Target, a YecA family protein from Gammaproteobacteria: MSEPSLVYERFERELASADIESSGAEVHGIICGLLCAGQSDAYAVLLRELLPDSPGDDLLARECTNSLRKLFDETEAAIDGPGLGFSPFMPEEEKSLKVRARAVSEWCQGFLYGIGIAGVDPEGQLSEETREALNDLIEITRMDVDALEESDEDEDVLVEVGEFLWVAAMLVHEEIVHGPK

Starting minibinder, 66 residues: RRRRSRSFLALMRRLARRVLRRALAARGGDGLLTEEEFERLVDAEVDRFERIFDRAADWLARRLRR

Here is the predicted structure of the unmutated complex.
Amino acid sequence: MSEPSLVYERFERELASADIESSGAEVHGIICGLLCAGQSDAYAVLLRELLPDSPGDDLLARECTNSLRKLFDETEAAIDGPGLGFSPFMPEEEKSLKVRARAVSEWCQGFLYGIGIAGVDPEGQLSEETREALNDLIEITRMDVDALEESDEDEDVLVEVGEFLWVAAMLVHEEIVHGPK
Amino acid sequence: RRRRSRSFLALMRRLARRVLRRALAARGGDGLLTEEEFERLVDAEVDRFERIFDRAADWLARRLRR
């Protein structure tokens, strides 16, 4: 939790101003996927995926680029560097269950996309249990968010699902970057 | 819970150790933890990871297609 660095709703507006269709959660998922997979030059890859042809800096607001770099650096520090604390970048807890559950789903989409473009081969590189965790992420992307009903139990579970996303990502990272080959 | 292999639990322990060492280092790193005390913290962290996974699996089974 970086004190002054990023506010989710502002980041969303910056993405929209740069004509990036991805949500903030999806972007953070992609960052995590690239980093956990050990992608070489991951920030350059991120920009290539988000900025289709990058015809010039005119289409990407300076604020968006600054925020992307900041989010990327904070995420890198949380995963492998000296930083503490890691959580998916999500809408504030005051938002409705549906808004937050959709962000969880979008984060999962981004993460799966990121490890995919990084070339992760789950069958060859990951344990069975880690592949099961990835399958759970896939199921979350298929969740019918509009069918969710507000309940205190589901509010509590959604927080725990966020923790699950973090641990699942770190297990992927551990196996690919810190595991034997 | 018993369905998790020894190799997967070893992976969780390796991750738990790395996370805990980073947290301790960030706080100055000169705690008076014995090896036994550190390993008890590792055990607790792995138990927490397993509970997180179990709760997510239960929620998915009740709310989503699996």

The site is a largely helical surface where hydrophobic target residues, including F164, V167, M170 and L171, lie among many acidic ones. The binder lays its first helix along L171 and E174 and its second across F164 toward M143. All structures and outcomes here are computed predictions, with no binding measurements behind them. Each candidate mutates the baseline, the best binder so far.

## Candidate 1: F8K and W59F

With F8K and W59F, the modelled interface improves. In the first helix, K8 gives up packing on target L171 but forms a salt bridge with E132. In the second, F59 loses tryptophan's hydrogen bond to target D154 yet still covers M143, V157 and V161, so a smaller ring appears sufficient. Both mutations enter the baseline, their separate contributions unknown.

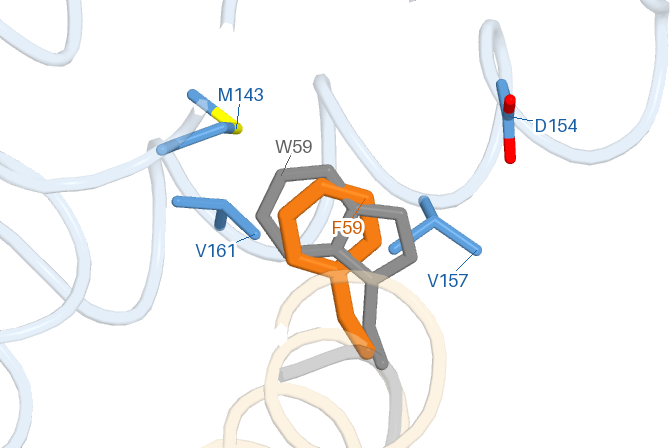
W59F beside target M143, D154, V157 and V161, with the old side chain gray, the new one orange and target residues blue. Here and below, any dashes link polar atoms that lie close in one sampled model; only those that persist from model to model count as bonds in the text.

## Candidate 2: L60K

L60K underperforms severely in silico, and the binder can no longer be placed reliably. L60, in the second helix, packs against target D136, E139 and I140. Although the nearby acids might seem to invite lysine, this position probably needs nonpolar packing and tolerates a partly buried charge poorly. Leucine stays.

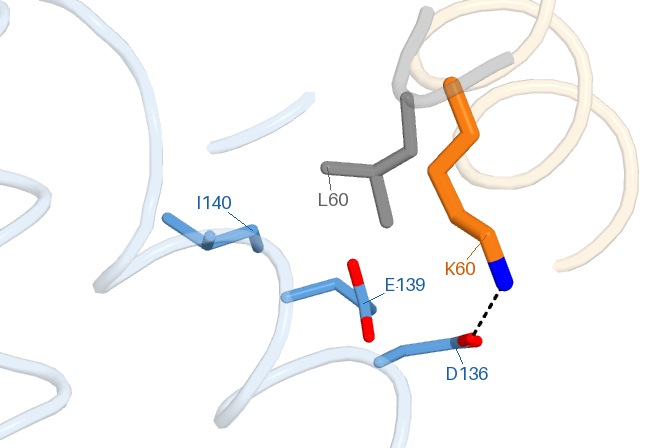
L60K with target D136, E139 and I140.

## Candidate 3: M12L and F49V

The modelled interface deteriorates under M12L and F49V. L12 packs on target L171, which methionine only grazed, and V49 still reaches V167. However, binder F53 loses target A133 and binder L60 loses D136. Removing the ring at 49 may shift the second helix, though M12L could also be responsible. Neither is kept.

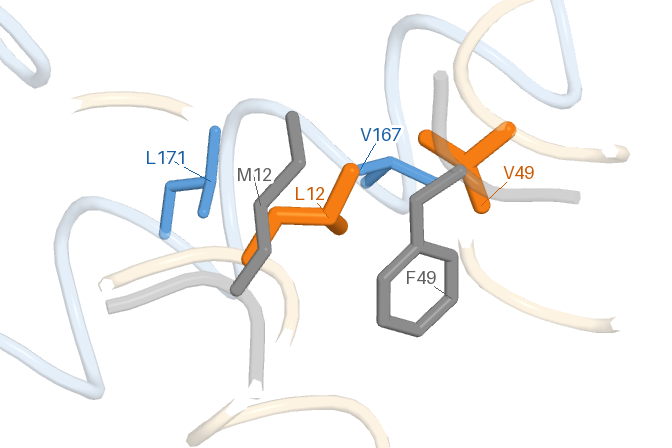
M12L and F49V with target V167 and L171.

## Candidate 4: R22K and R65P

R22K with R65P outperforms the baseline in silico. K22 retains arginine's hydrogen bond to the backbone of target D80 but drops the one to I79, along with packing on D80 and G81. Binder R18 gains packing on target E174, while position 65, in the tail, has no lasting contact before or after. These contacts do not readily explain the gain. Both mutations carry forward.

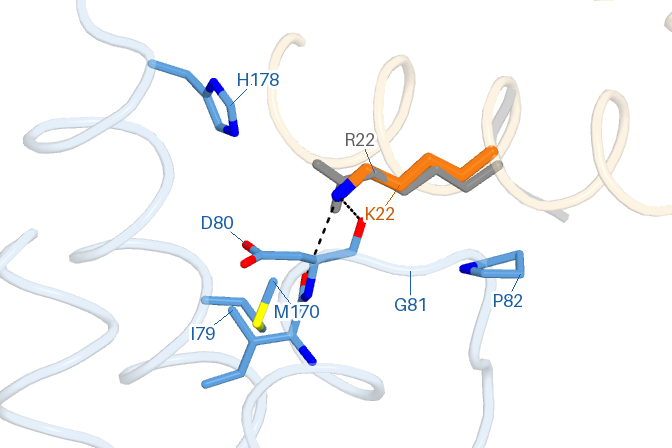
R22K near target I79, D80, G81 and P82.

## Candidate 5: L15E and F49L

Combining L15E and F49L makes the modelled interface deteriorate drastically, leaving no dependable binding geometry. Binder L15 normally rests on target M170, L171 and E174, and binder F49 on V167. Glutamate at 15 would put a charge against hydrophobic side chains and beside another acid. That is a likely cause, although losing the ring at 49 may contribute. The pair is rejected.

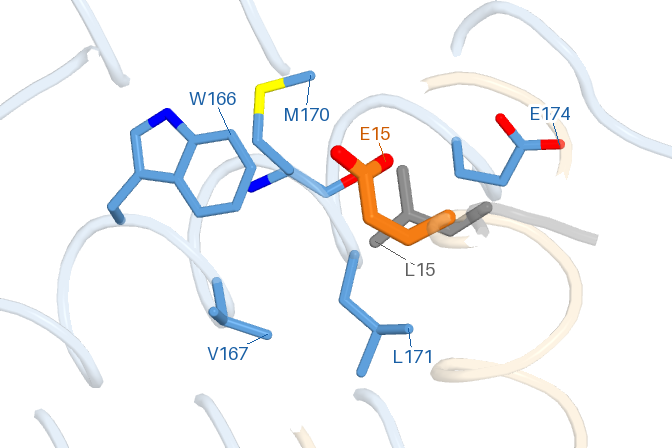
L15E, overlaid on the earlier design's pose, with target M170, L171 and E174.

## Candidate 6: R63N

R63N improves the modelled interface. Near the end of the second helix, asparagine surrenders arginine's salt bridge to target D154, keeps contact with L148 and adds M143. Neighbouring binder R62 takes over the bridge. The shorter side chain may therefore fit better without leaving the acid unpaired. N63 joins the baseline.

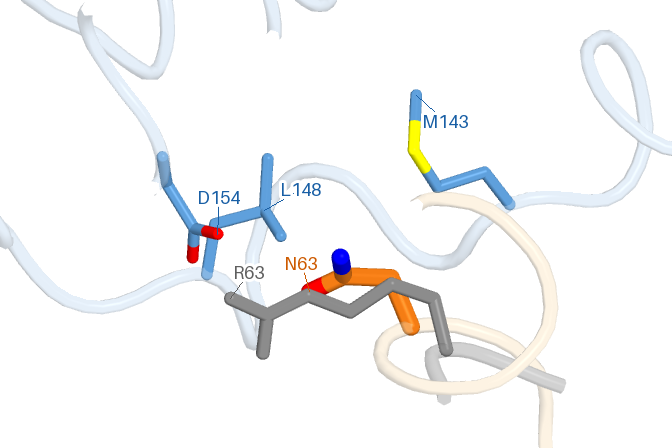
R63N with target M143, L148 and D154.

## Candidate 7: L11Q and A23G

Together, L11Q and A23G underperform in silico. Q11 gains a hydrogen bond to target E175 and contact with S127, but loses leucine's packing on E129, L171 and E174, plausibly a poor exchange. Position 23 only brushes target P82 either way, though glycine may loosen the first helix. Both are discarded.

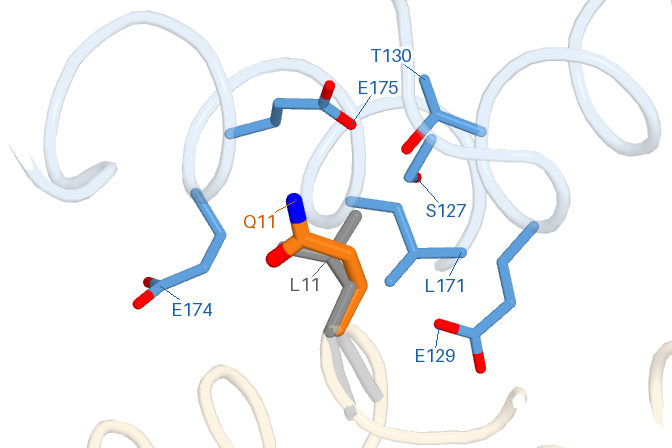
L11Q among target S127, E129, L171, E174 and E175.

## Candidate 8: K8R and R48E

K8R plus R48E also underperforms in silico. By now binder position 8 makes only glancing contact with target E129, and arginine does no more. In the second helix, E48 puts a negative charge near target E163, making repulsion the likelier explanation. The baseline stands.

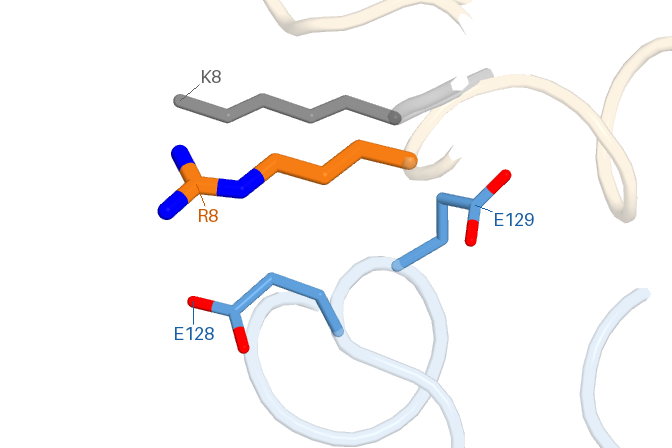
K8R near target E128 and E129.

## Candidate 9: L11Q and A23F

When L11Q is paired with A23F, the modelled interface deteriorates sharply, and no reliable placement emerges. Candidate 7 shares both this baseline and Q11, so the additional damage traces to phenylalanine replacing glycine at 23. A bulky ring may not fit near target P82, at least once L11 is gone. Neither mutation is retained.

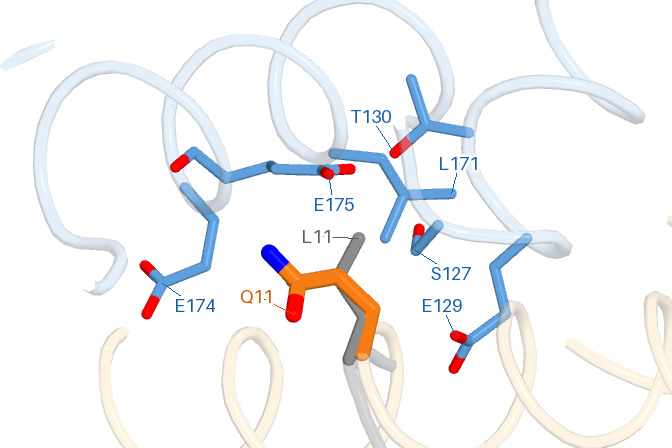
L11Q, superimposed on the earlier design's pose, with target E129, L171, E174 and E175.

## Candidate 10: V19Q and L64V

The V19Q and L64V candidate outperforms the baseline in silico. Q19 lightly touches target G81, P82 and M170, where valine grazed only P82, and binder K22 gains hydrogen bonds to the I79 and G81 backbone. In the tail, V64 moves from target E139 onto R142 and M143, which offers a nonpolar partner. Either region could supply the gain, and both mutations are adopted.

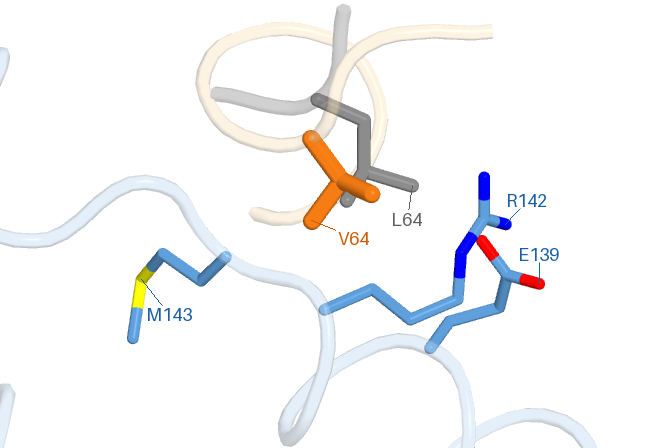
L64V with target E139, R142 and M143.

## Candidate 11: S7G and A26E

S7G and A26E leave the modelled interface about level. G7 loses a faint contact with target E129. E26 packs on target P82, which alanine hardly reached, while binder K22 loses its hydrogen bond to I79. These small shifts at the ends of the first helix may offset one another. The baseline is unchanged.

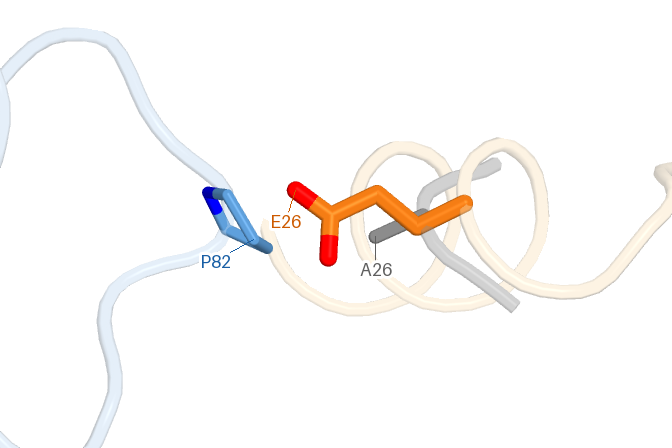
A26E beside target P82.

## Candidate 12: E45Q and A57Q

With E45Q and A57Q, performance in silico hardly changes. Position 45 stays clear of the target, while Q57 reaches from the second helix to form a new hydrogen bond with target D136. Binder R4 gains a salt bridge to E132, but binder K22 loses its bonds to I79 and G81. Neither mutation is kept.

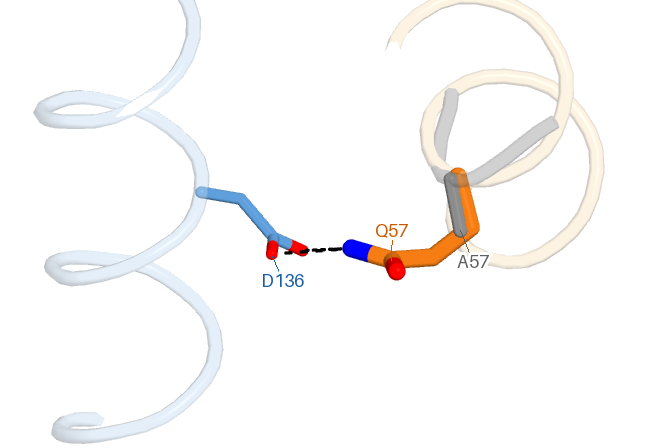
A57Q beside target D136.

## Candidate 13: R1N and R55E

R1N with R55E performs much like the baseline in silico. N1 loses a salt bridge to target D136, and E55 replaces a bridge to target E160 with like charges close together. The contacts would suggest a penalty; perhaps these pairs are exposed enough for water to screen them. Both arginines remain.

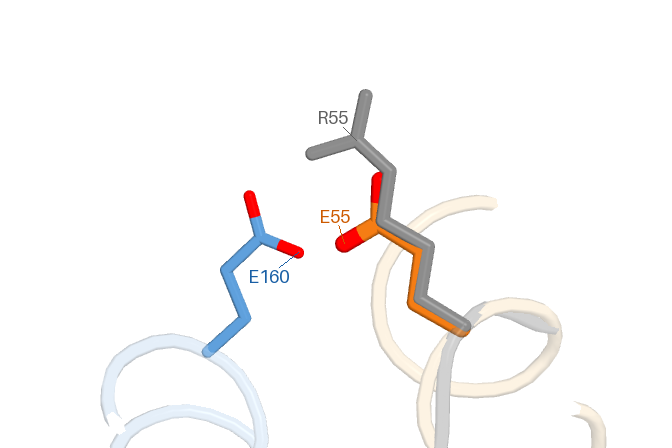
R55E beside target E160.

## Candidate 14: R14K and R18Q

Introducing R14K and R18Q causes the modelled interface to deteriorate badly. Both arginines form salt bridges with target E174. K14 preserves its bridge but loses a hydrogen bond to that residue's backbone, while Q18 loses its bridge and only skims E174 and H178. Binder L11 and L15 also lose packing on E174, suggesting that the arginines help seat the first helix. The mutations are rejected.

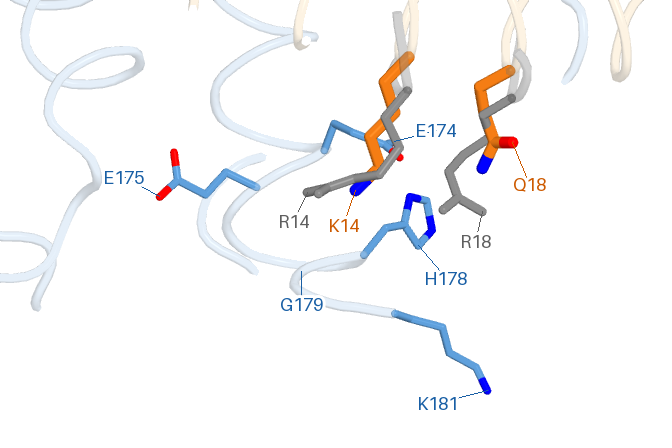
R14K and R18Q near target E174, H178 and K181.

## Candidate 15: F49Y and L60I

The modelled interface improves with F49Y and L60I. Y49 still packs on target V167, and I60 on D136, E139 and I140. Elsewhere, binder F59 gains target L158, while binder R4 forms a salt bridge with E132 and A10 a backbone hydrogen bond with E129. Keeping the ring and the nonpolar side chain while altering their shapes may refine the fit. Both enter the baseline, with neither tested alone.

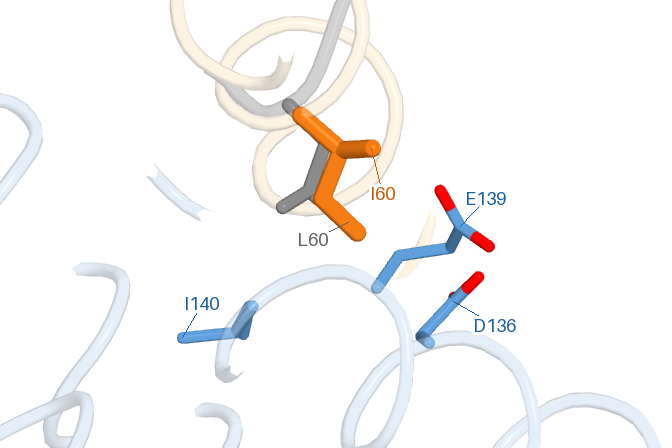
L60I with target D136, E139 and I140.

## Candidate 16: S7G and A57Q

S7G with A57Q makes no appreciable difference in silico. Position 7 has no stable target contact in either form. Q57 adds hydrogen bonds to target E132 and D136, again without net benefit, possibly because they merely replace bonds to water. The baseline holds.

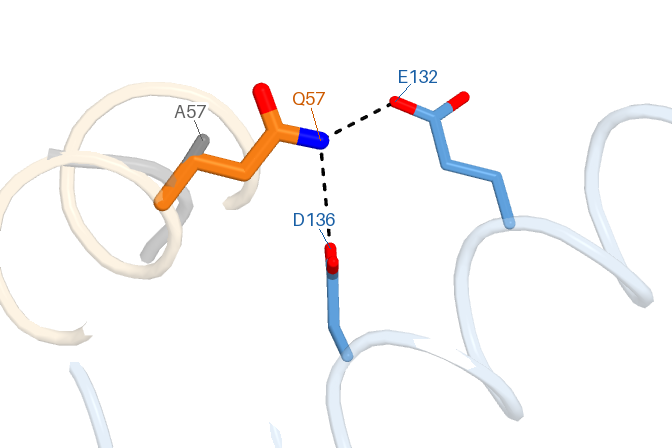
A57Q with target E132 and D136.

## Candidate 17: Q19Y and F53Y

Q19Y and F53Y underperform by a wide margin in silico. Y19 packs on target G83, whereas glutamine lay loosely by W166 and M170. Y53 keeps phenylalanine's contacts with target E132, A133 and F164, but binder R4, A10 and K22 lose polar interactions. Added bulk at 19 or a poorly accommodated hydroxyl at 53 could displace the binder. Both are discarded.

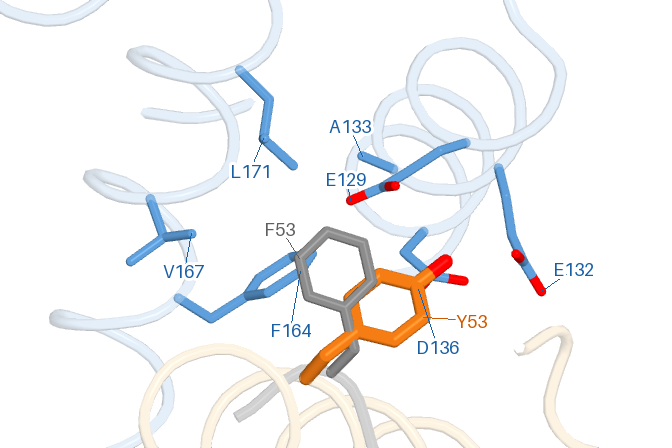
F53Y among target E132, A133, F164 and V167.

## What the target favors

Candidate 15 is the best overall and greatly outperforms the starting design in silico, with a confidently predicted interface. It carries F8K, V19Q, R22K, F49Y, W59F, L60I, R63N, L64V and R65P.

Final sequence: RRRRSRSKLALMRRLARRQLRKALAARGGDGLLTEEEFERLVDAEVDRYERIFDRAADFIARNVPR

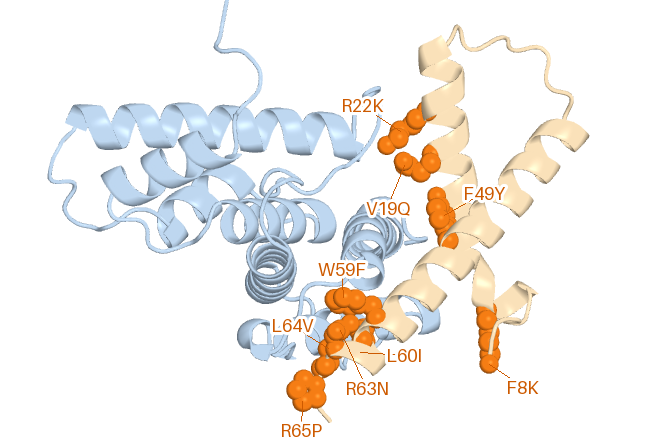
The final complex, with the target pale blue, the binder pale orange and side chains that differ from the start as orange spheres.

The predictions favor a hydrophobic core with charged support. On the binder's first helix, that means leucines at 11 and 15 against target L171, and arginines at 14 and 18 engaging E174. On the second, they favor an aromatic residue at 49 on target V167, F53 beside I52 and A56 on F164, and F59 over M143 and V157. Position 60 suits a branched nonpolar side chain against target I140, and compact residues at 63 and 64 fit near L148 and M143.

The models argue against charge at binder position 60 and a bulky ring at 23. Paired mutations also caution against polar residues at 11 or 15, an acid at 48, replacing both arginines at 14 and 18, and tyrosines at 19 and 53 together. Although the target is acidic, extra polar contacts at the margins bring little predicted benefit, so the packed core and the arginines at target E174 deserve priority.